Changing an antibody interface against a KTSC domain protein

The starting design is an antibody Fv set against a KTSC domain-containing protein from Pseudomonadota. Its structures and all the outcomes below are computed, so they are plausible but untested.

Target: MTRLAFILALLFAAPWEEAETVDVKDRGLVDLAPFTCQDVTRSSVISRVCYDSESQRMLVQRHASYEQYCDVPKNAIGALLNAPSMGQYFNANIKAADHDGNRLYDCPST

Starting design: VH: DVQLQESGPSLVKPSQTLSLTCSVTGDSITNNDWSWIRKFPGNRLEYMGYVEFDGDTEYNPSLKSRISITRDTSKNQYYLDLNSVTTEDTATYYCANDDGEYWGQGTLVTVSA VL: DIVLTQSPATLSVTPGNSVSLSCRASQSVRINLHWYQQKSHESPRLLIKAASVRMSGIPSRFSGSGSGTDFTLSINSVETEDFGMYFCQQANNGQYTFGGGTKLEIK

Predicted complex (target, then binder):
Amino acid sequence: MTRLAFILALLFAAPWEEAETVDVKDRGLVDLAPFTCQDVTRSSVISRVCYDSESQRMLVQRHASYEQYCDVPKNAIGALLNAPSMGQYFNANIKAADHDGNRLYDCPST
Amino acid sequence: DVQLQESGPSLVKPSQTLSLTCSVTGDSITNNDWSWIRKFPGNRLEYMGYVEFDGDTEYNPSLKSRISITRDTSKNQYYLDLNSVTTEDTATYYCANDDGEYWGQGTLVTVSA
Amino acid sequence: DIVLTQSPATLSVTPGNSVSLSCRASQSVRINLHWYQQKSHESPRLLIKAASVRMSGIPSRFSGSGSGTDFTLSINSVETEDFGMYFCQQANNGQYTFGGGTKLEIK
Repeated sequence: MTRLAFILALLFAAPWEEAETVDVKDRGLVDLAPFTCQDVTRSSVISRVCYDSESQRMLVQRHASYEQYCDVPKNAIGALLNAPSMGQYFNANIKAADHDGNRLYDCPST
Repeated sequence: DVQLQESGPSLVKPSQTLSLTCSVTGDSITNNDWSWIRKFPGNRLEYMGYVEFDGDTEYNPSLKSRISITRDTSKNQYYLDLNSVTTEDTATYYCANDDGEYWGQGTLVTVSA
Repeated sequence: DIVLTQSPATLSVTPGNSVSLSCRASQSVRINLHWYQQKSHESPRLLIKAASVRMSGIPSRFSGSGSGTDFTLSINSVETEDFGMYFCQQANNGQYTFGGGTKLEIK
């Protein structure tokens, strides 16, 4: 009984659930395995949002490319996904610079 | 209502720079991302590039060496410059908001000696 | 590069009949596929975004379906104002590409 359950679990898990890799602007290939991703249908510009709560790393597919953002709190992901305009929320709260010209969630270089 | 209008020369000589203006009314250009698209003879559409709400730009890789998209927020205008044109750049040029909801009427630019 | 192949190139239909337009991608674009209409002497008009989401103001006789590589635009009960060109468009892998178009014309 136990050996058959392990065989069935392997058949459903390993060959059909390979990790997805995407090309992230100014970073290169990133494995999506640690991320939770959601397709977006109600935004004109944003097509996908991926978040890794452990690293607080966000990937967003905008226009034609994936972009990364770092140190993004989980509540900002929730606020983005529920915003009346996801594009306006993203521009104002994720991408935009603060009053001092610092981009709040830009990832460190290299 | 948001409205876009292309303007510029209808005839450009080979090797020159094609320069177009998109005038936007009904909204600030700092509230959207804005793009240029062209339609060749024979109904082929090509996306050329965009400028974002904050001035960041991205270009079609096939054009990246010779395209520039800029803006002037005080005039509520954004611009296309396409360097070193050939007759293969003859097309109808459209400005649009990047999500495709609002388009200009298009302007035909002919590249001919 | 991601290539979008639209078929048929021309589709003749009597008003009141229903049609389906095909768009096939050379590799998966997931649901990031959009449909435009362009009538003679007009600018393109976005009909459907994200494979299936009809834009505001677009008549309910237009619908989109599909994911991955195979996409369909359906027009129930074609009206005379529907004749013109239809383009699919994708934005993935740093590339924006359009299909070659389908001409919808009166039979």

Numbering runs sequentially along each chain, not by an antibody scheme. Heavy-chain E52, D54, D56 and E58 in CDR-H2 face a basic patch formed by the target's K25, R62, K95 and R103. Both chains surround the target loop bearing H63 and A64, where light-chain N93 and G94 make backbone-to-backbone hydrogen bonds with A64. Heavy-chain CDR-H3 and light-chain CDR-L2 meet another target loop, around T41 to S44. This design is the current lead until a candidate beats it.

Heavy-chain F53P+E58I is predicted to weaken binding greatly. The phenylalanine lay against the target's N91 and K95, whereas proline only grazes R62, and isoleucine cannot keep the glutamate's salt bridge to target K25. Either loss could matter, and proline may also distort the loop.

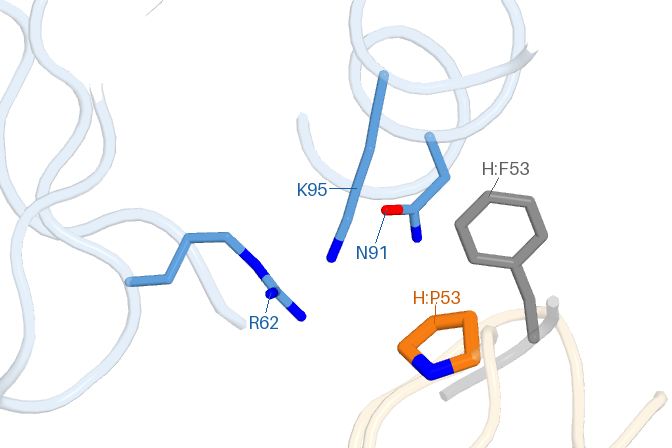
Heavy-chain F53P near target R62, N91 and K95, with the old side chain gray, the new one orange and target residues blue. Dashes in these pictures mark polar contacts in a single prediction; the text counts only contacts that most of the models share.

Pairing heavy-chain Y50S with light-chain N32L is predicted to be very harmful. Serine gives up the tyrosine's contact with target H63. Leucine settles against target S47, which asparagine only brushed, but light-chain N93 loses its backbone bond to A64. Removing an aromatic wall beside H63 is one plausible cause.

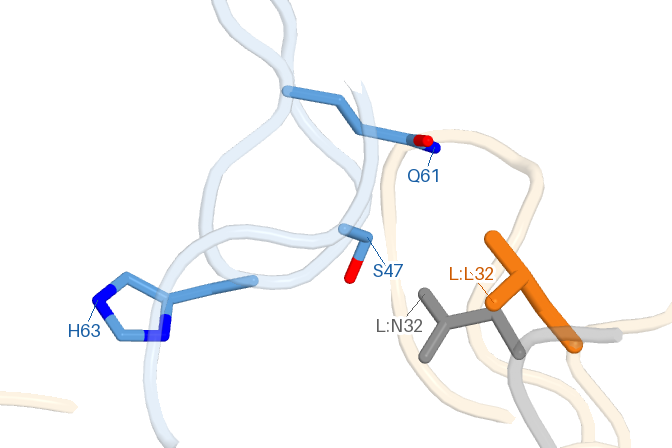
Light-chain N32L with target S47, Q61 and H63.

The candidate with heavy-chain D99Q and light-chain N32S is predicted to weaken binding. Glutamine reaches target V45 as well as S44, while serine stays as marginal as the asparagine was. Light-chain K49, A50 and A91 lose contacts with the target's R42, T41 and A64, which may outweigh the extra reach.

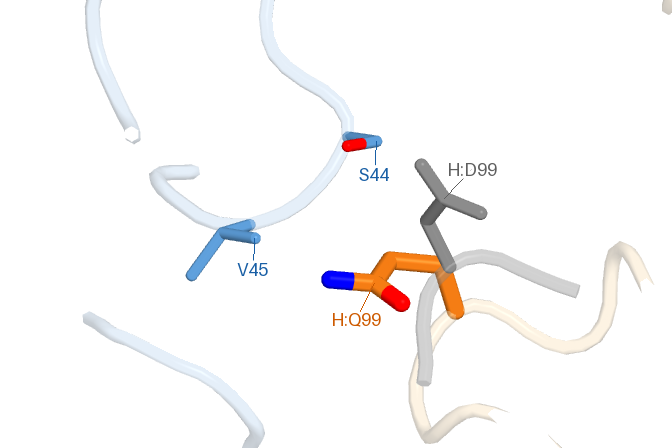
Heavy-chain D99Q beside target S44 and V45.

Heavy-chain D56E+D99E is predicted to strengthen binding. At position 56, glutamate keeps the salt bridges to target K95 and R103. At 99, where aspartate simply rested against target S44, glutamate hydrogen-bonds to S43 and S44 and touches V45. A longer acid seems suited to this loop's hydroxyls and backbone, although neither change is tried alone. This becomes the current lead.

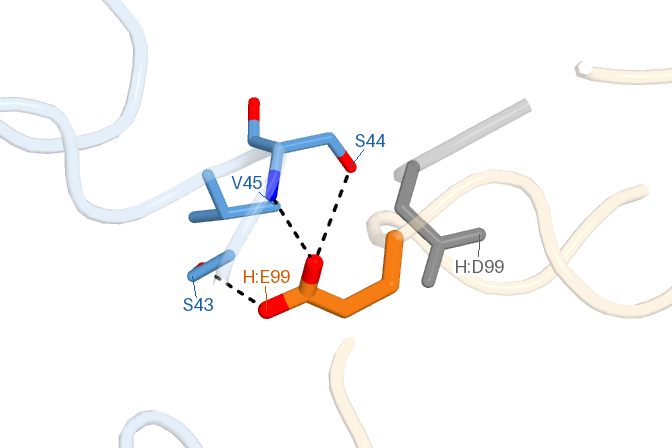
Heavy-chain D99E with target S43, S44 and V45.

On its own, heavy-chain N31I is predicted to be helpful. Asparagine hardly reached target Q88, whereas the isoleucine's backbone hydrogen-bonds to target N91, and neighbouring heavy-chain N32 now bonds to Q88. Since neither bond uses the new side chain, it probably helps by seating CDR-H1 against the target helix. The change is carried forward.

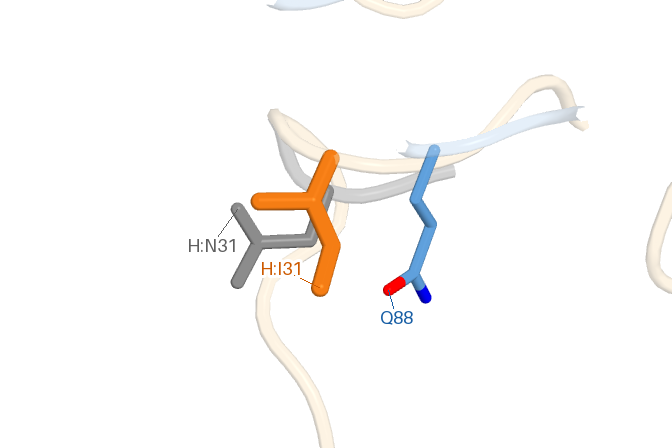
Heavy-chain N31I near target Q88.

Light-chain G94F is predicted to be harmful. Glycine's backbone bond to target A64 disappears, and the ring only skims H63 and A64. Light-chain A91 also leaves A64. Glycine's small size and backbone freedom likely allow the close approach here.

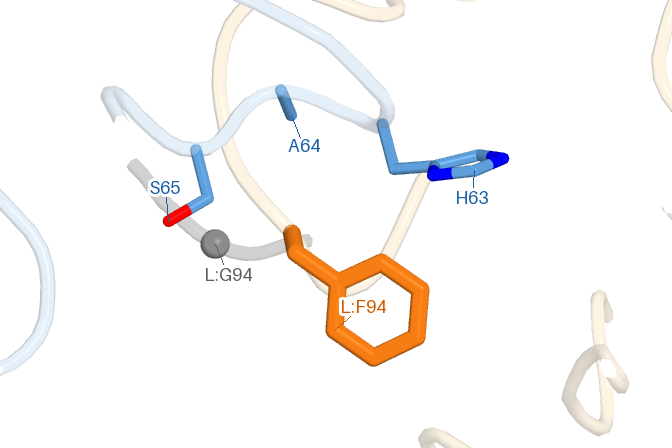
Light-chain G94F with target H63, A64 and S65.

With heavy-chain E56W and light-chain H34D, binding is predicted to weaken sharply. Tryptophan forfeits the salt bridges to target K95 and R103 for a glancing touch on K25, and aspartate loses the histidine's contact with target S44. A bulky neutral ring seems a poor partner for the basic patch, but both changes may contribute.

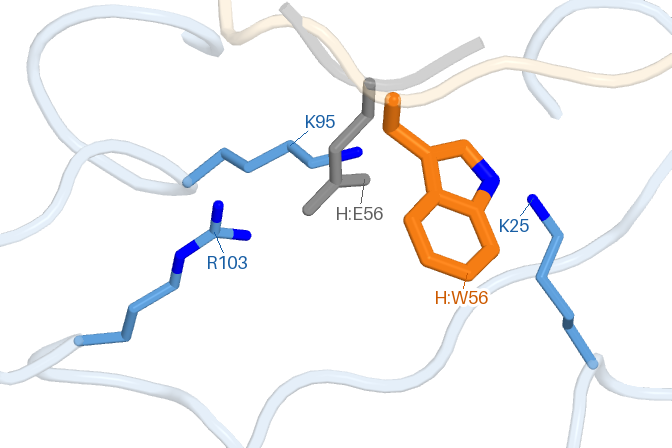
Heavy-chain E56W with target K25, K95 and R103.

Heavy-chain W34Y together with light-chain N92S is predicted to strengthen binding. Neither aromatic at 34 holds a contact with the target, and serine drops the asparagine's hydrogen bond to target Q61. Nearby, heavy-chain D33 and D98 gain hydrogen bonds to target N91 and H63, while other bonds to Q88 and H63 lapse. Any benefit appears indirect. Both changes join the current lead.

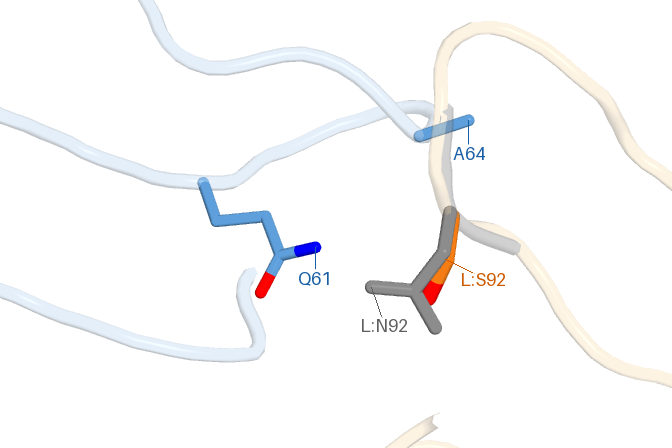
Light-chain N92S beside target Q61 and A64.

Light-chain N93K+G94F is predicted to be harmful. Both positions lose their backbone bonds to target A64 and keep only fleeting contact, consistent with CDR-L3 needing a close fit there.

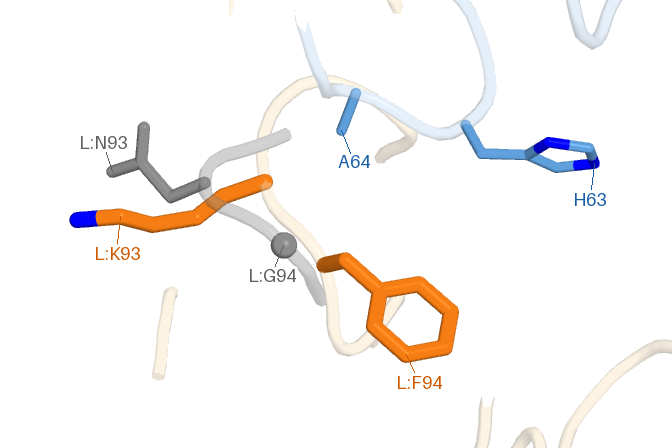
Light-chain N93K+G94F near target H63 and A64, with the old binder laid onto the new pose.

For light-chain N32T+G94F, the prediction is weaker binding. Threonine preserves the contact with target S47. Phenylalanine finds target S65, but that apparently does not repay the lost backbone bond to A64.

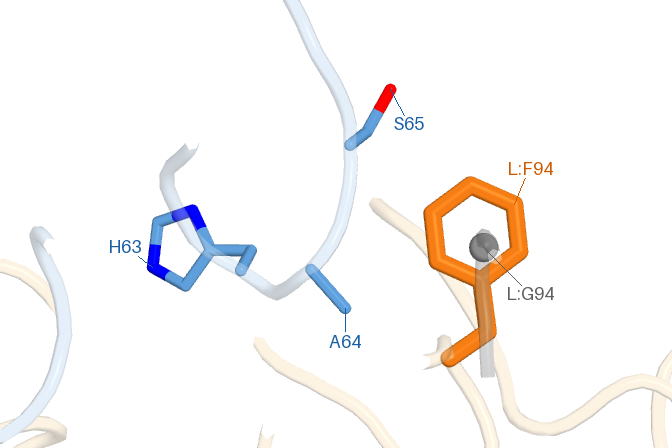
Light-chain G94F shown with target H63, A64 and S65.

Light-chain N93K alone is predicted to weaken binding. Lysine keeps the backbone bond to target A64, though heavy-chain D33 no longer rests against target H63. The contacts offer little explanation.

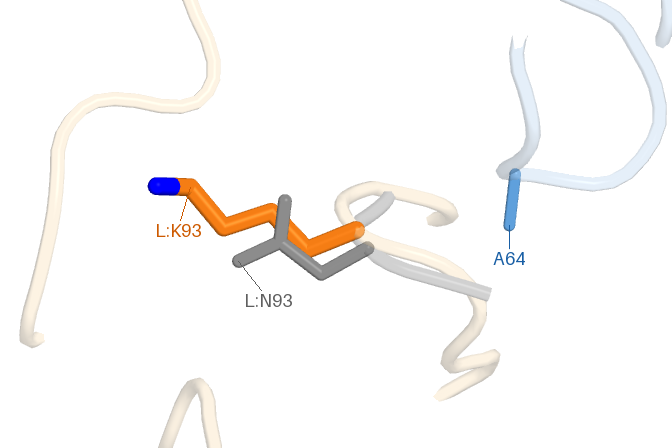
Light-chain N93K next to target A64.

Light-chain S92N+Q95P is predicted to be harmless, with no clear gain. The restored asparagine bonds to target Q61 through its backbone, and proline loses only a faint touch on A64. Heavy-chain D33 slips from H63 here too, so that loss need not be costly. The current lead stays.

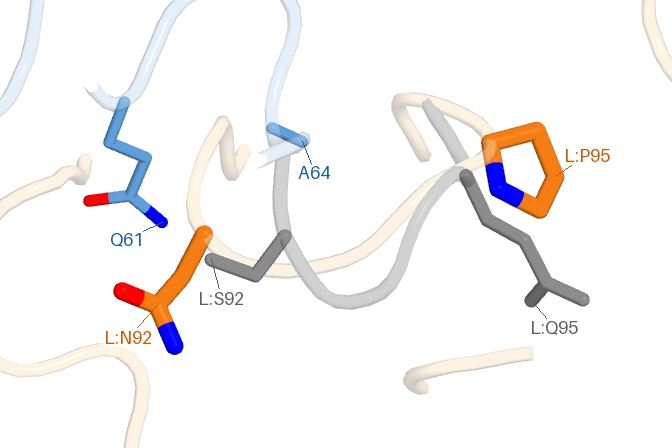
Light-chain S92N+Q95P with target Q61 and A64.

Combining heavy-chain I29V with light-chain G94F is predicted to be harmful. Position 29 stays clear of the target with either residue. The phenylalanine leans on target H63, but the backbone bond to A64 is again missing, making G94F the likelier cause.

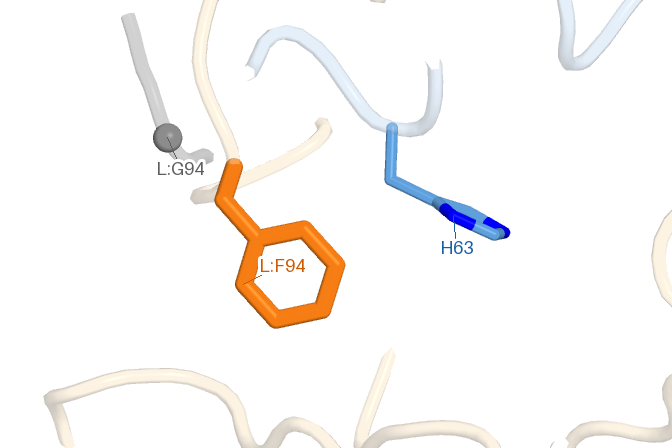
Light-chain G94F near target H63, with the old binder laid onto the new pose.

Light-chain S92N+N93K is predicted to leave binding about the same. Asparagine gains a backbone bond to target Q61 as lysine loses the one to A64. Since N93K alone is unfavourable, S92N may compensate for it. Neither change is kept.

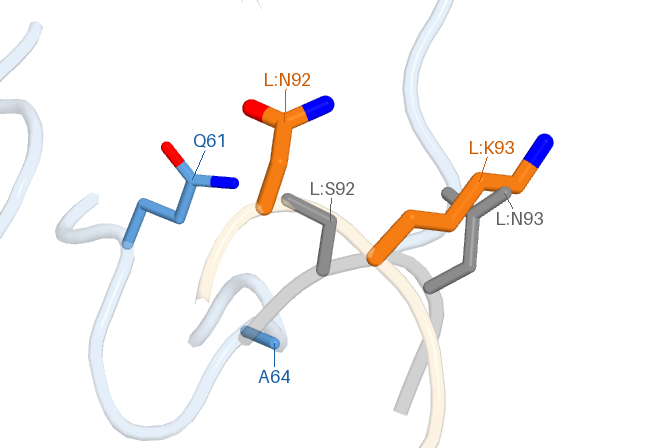
Light-chain S92N+N93K with target Q61 and A64.

Heavy-chain N32S with light-chain G94I is predicted to be severely harmful. Serine hydrogen-bonds to target Q88, where asparagine made a plain contact. However, light-chain positions 93 and 94 both lose their backbone bonds to target A64, suggesting that branched isoleucine fits this tight spot poorly.

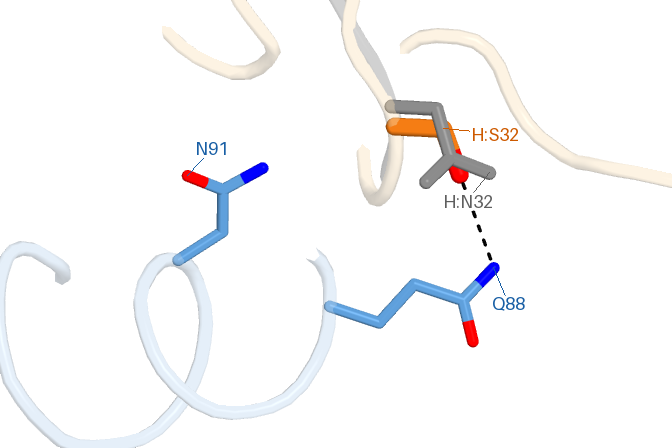
Heavy-chain N32S with target Q88 and N91.

A large weakening of binding is predicted for heavy-chain D98F with light-chain N32T. Phenylalanine touches target V45 and H63 but cannot make the aspartate's hydrogen bond to H63, and threonine's hold on S47 loosens. Heavy-chain D33 loses interactions with target R62, H63 and N91, so the ring may be crowding a polar network.

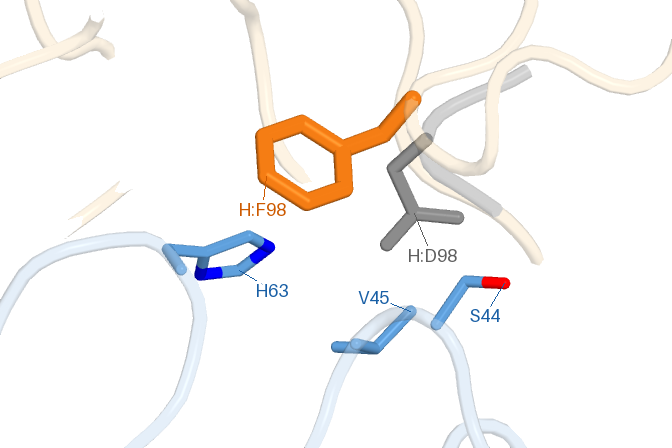
Heavy-chain D98F with target S44, V45 and H63.

The best design carries heavy-chain N31I+W34Y+D56E+D99E and light-chain N92S, and is predicted to bind far more strongly than the start, with a confidently modelled interface.

Final design: VH: DVQLQESGPSLVKPSQTLSLTCSVTGDSITINDYSWIRKFPGNRLEYMGYVEFDGETEYNPSLKSRISITRDTSKNQYYLDLNSVTTEDTATYYCANDEGEYWGQGTLVTVSA VL: DIVLTQSPATLSVTPGNSVSLSCRASQSVRINLHWYQQKSHESPRLLIKAASVRMSGIPSRFSGSGSGTDFTLSINSVETEDFGMYFCQQASNGQYTFGGGTKLEIK

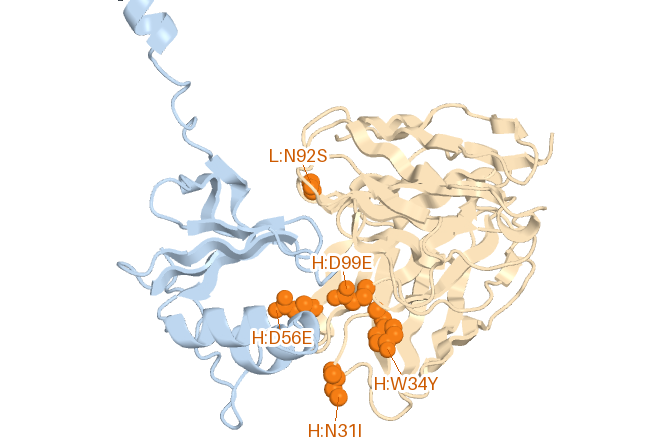
The whole final complex, with the target pale blue, the binder pale orange and side chains that differ from the start as orange spheres.

For this target, the predictions favor acids at heavy-chain 52, 54, 56 and 58 facing the basic patch, with F53 against N91 and K95. Around target H63, they favor heavy-chain D33 and D98 for hydrogen bonding, and the aromatic rings of heavy-chain Y50 and light-chain Y96. Heavy-chain E99 suits the target's serine loop, and heavy-chain I31 suits the helix at Q88 and N91. Much of this evidence comes from paired changes, so individual contributions remain uncertain.

The most consistent preference is for glycine at light-chain 94, keeping the backbone against target A64, with asparagine the safer neighbour at 93. The predictions argue against bulk at light-chain 94, trading the heavy-chain acids for hydrophobic residues, and stripping the aromatics from heavy-chain 50 and 53.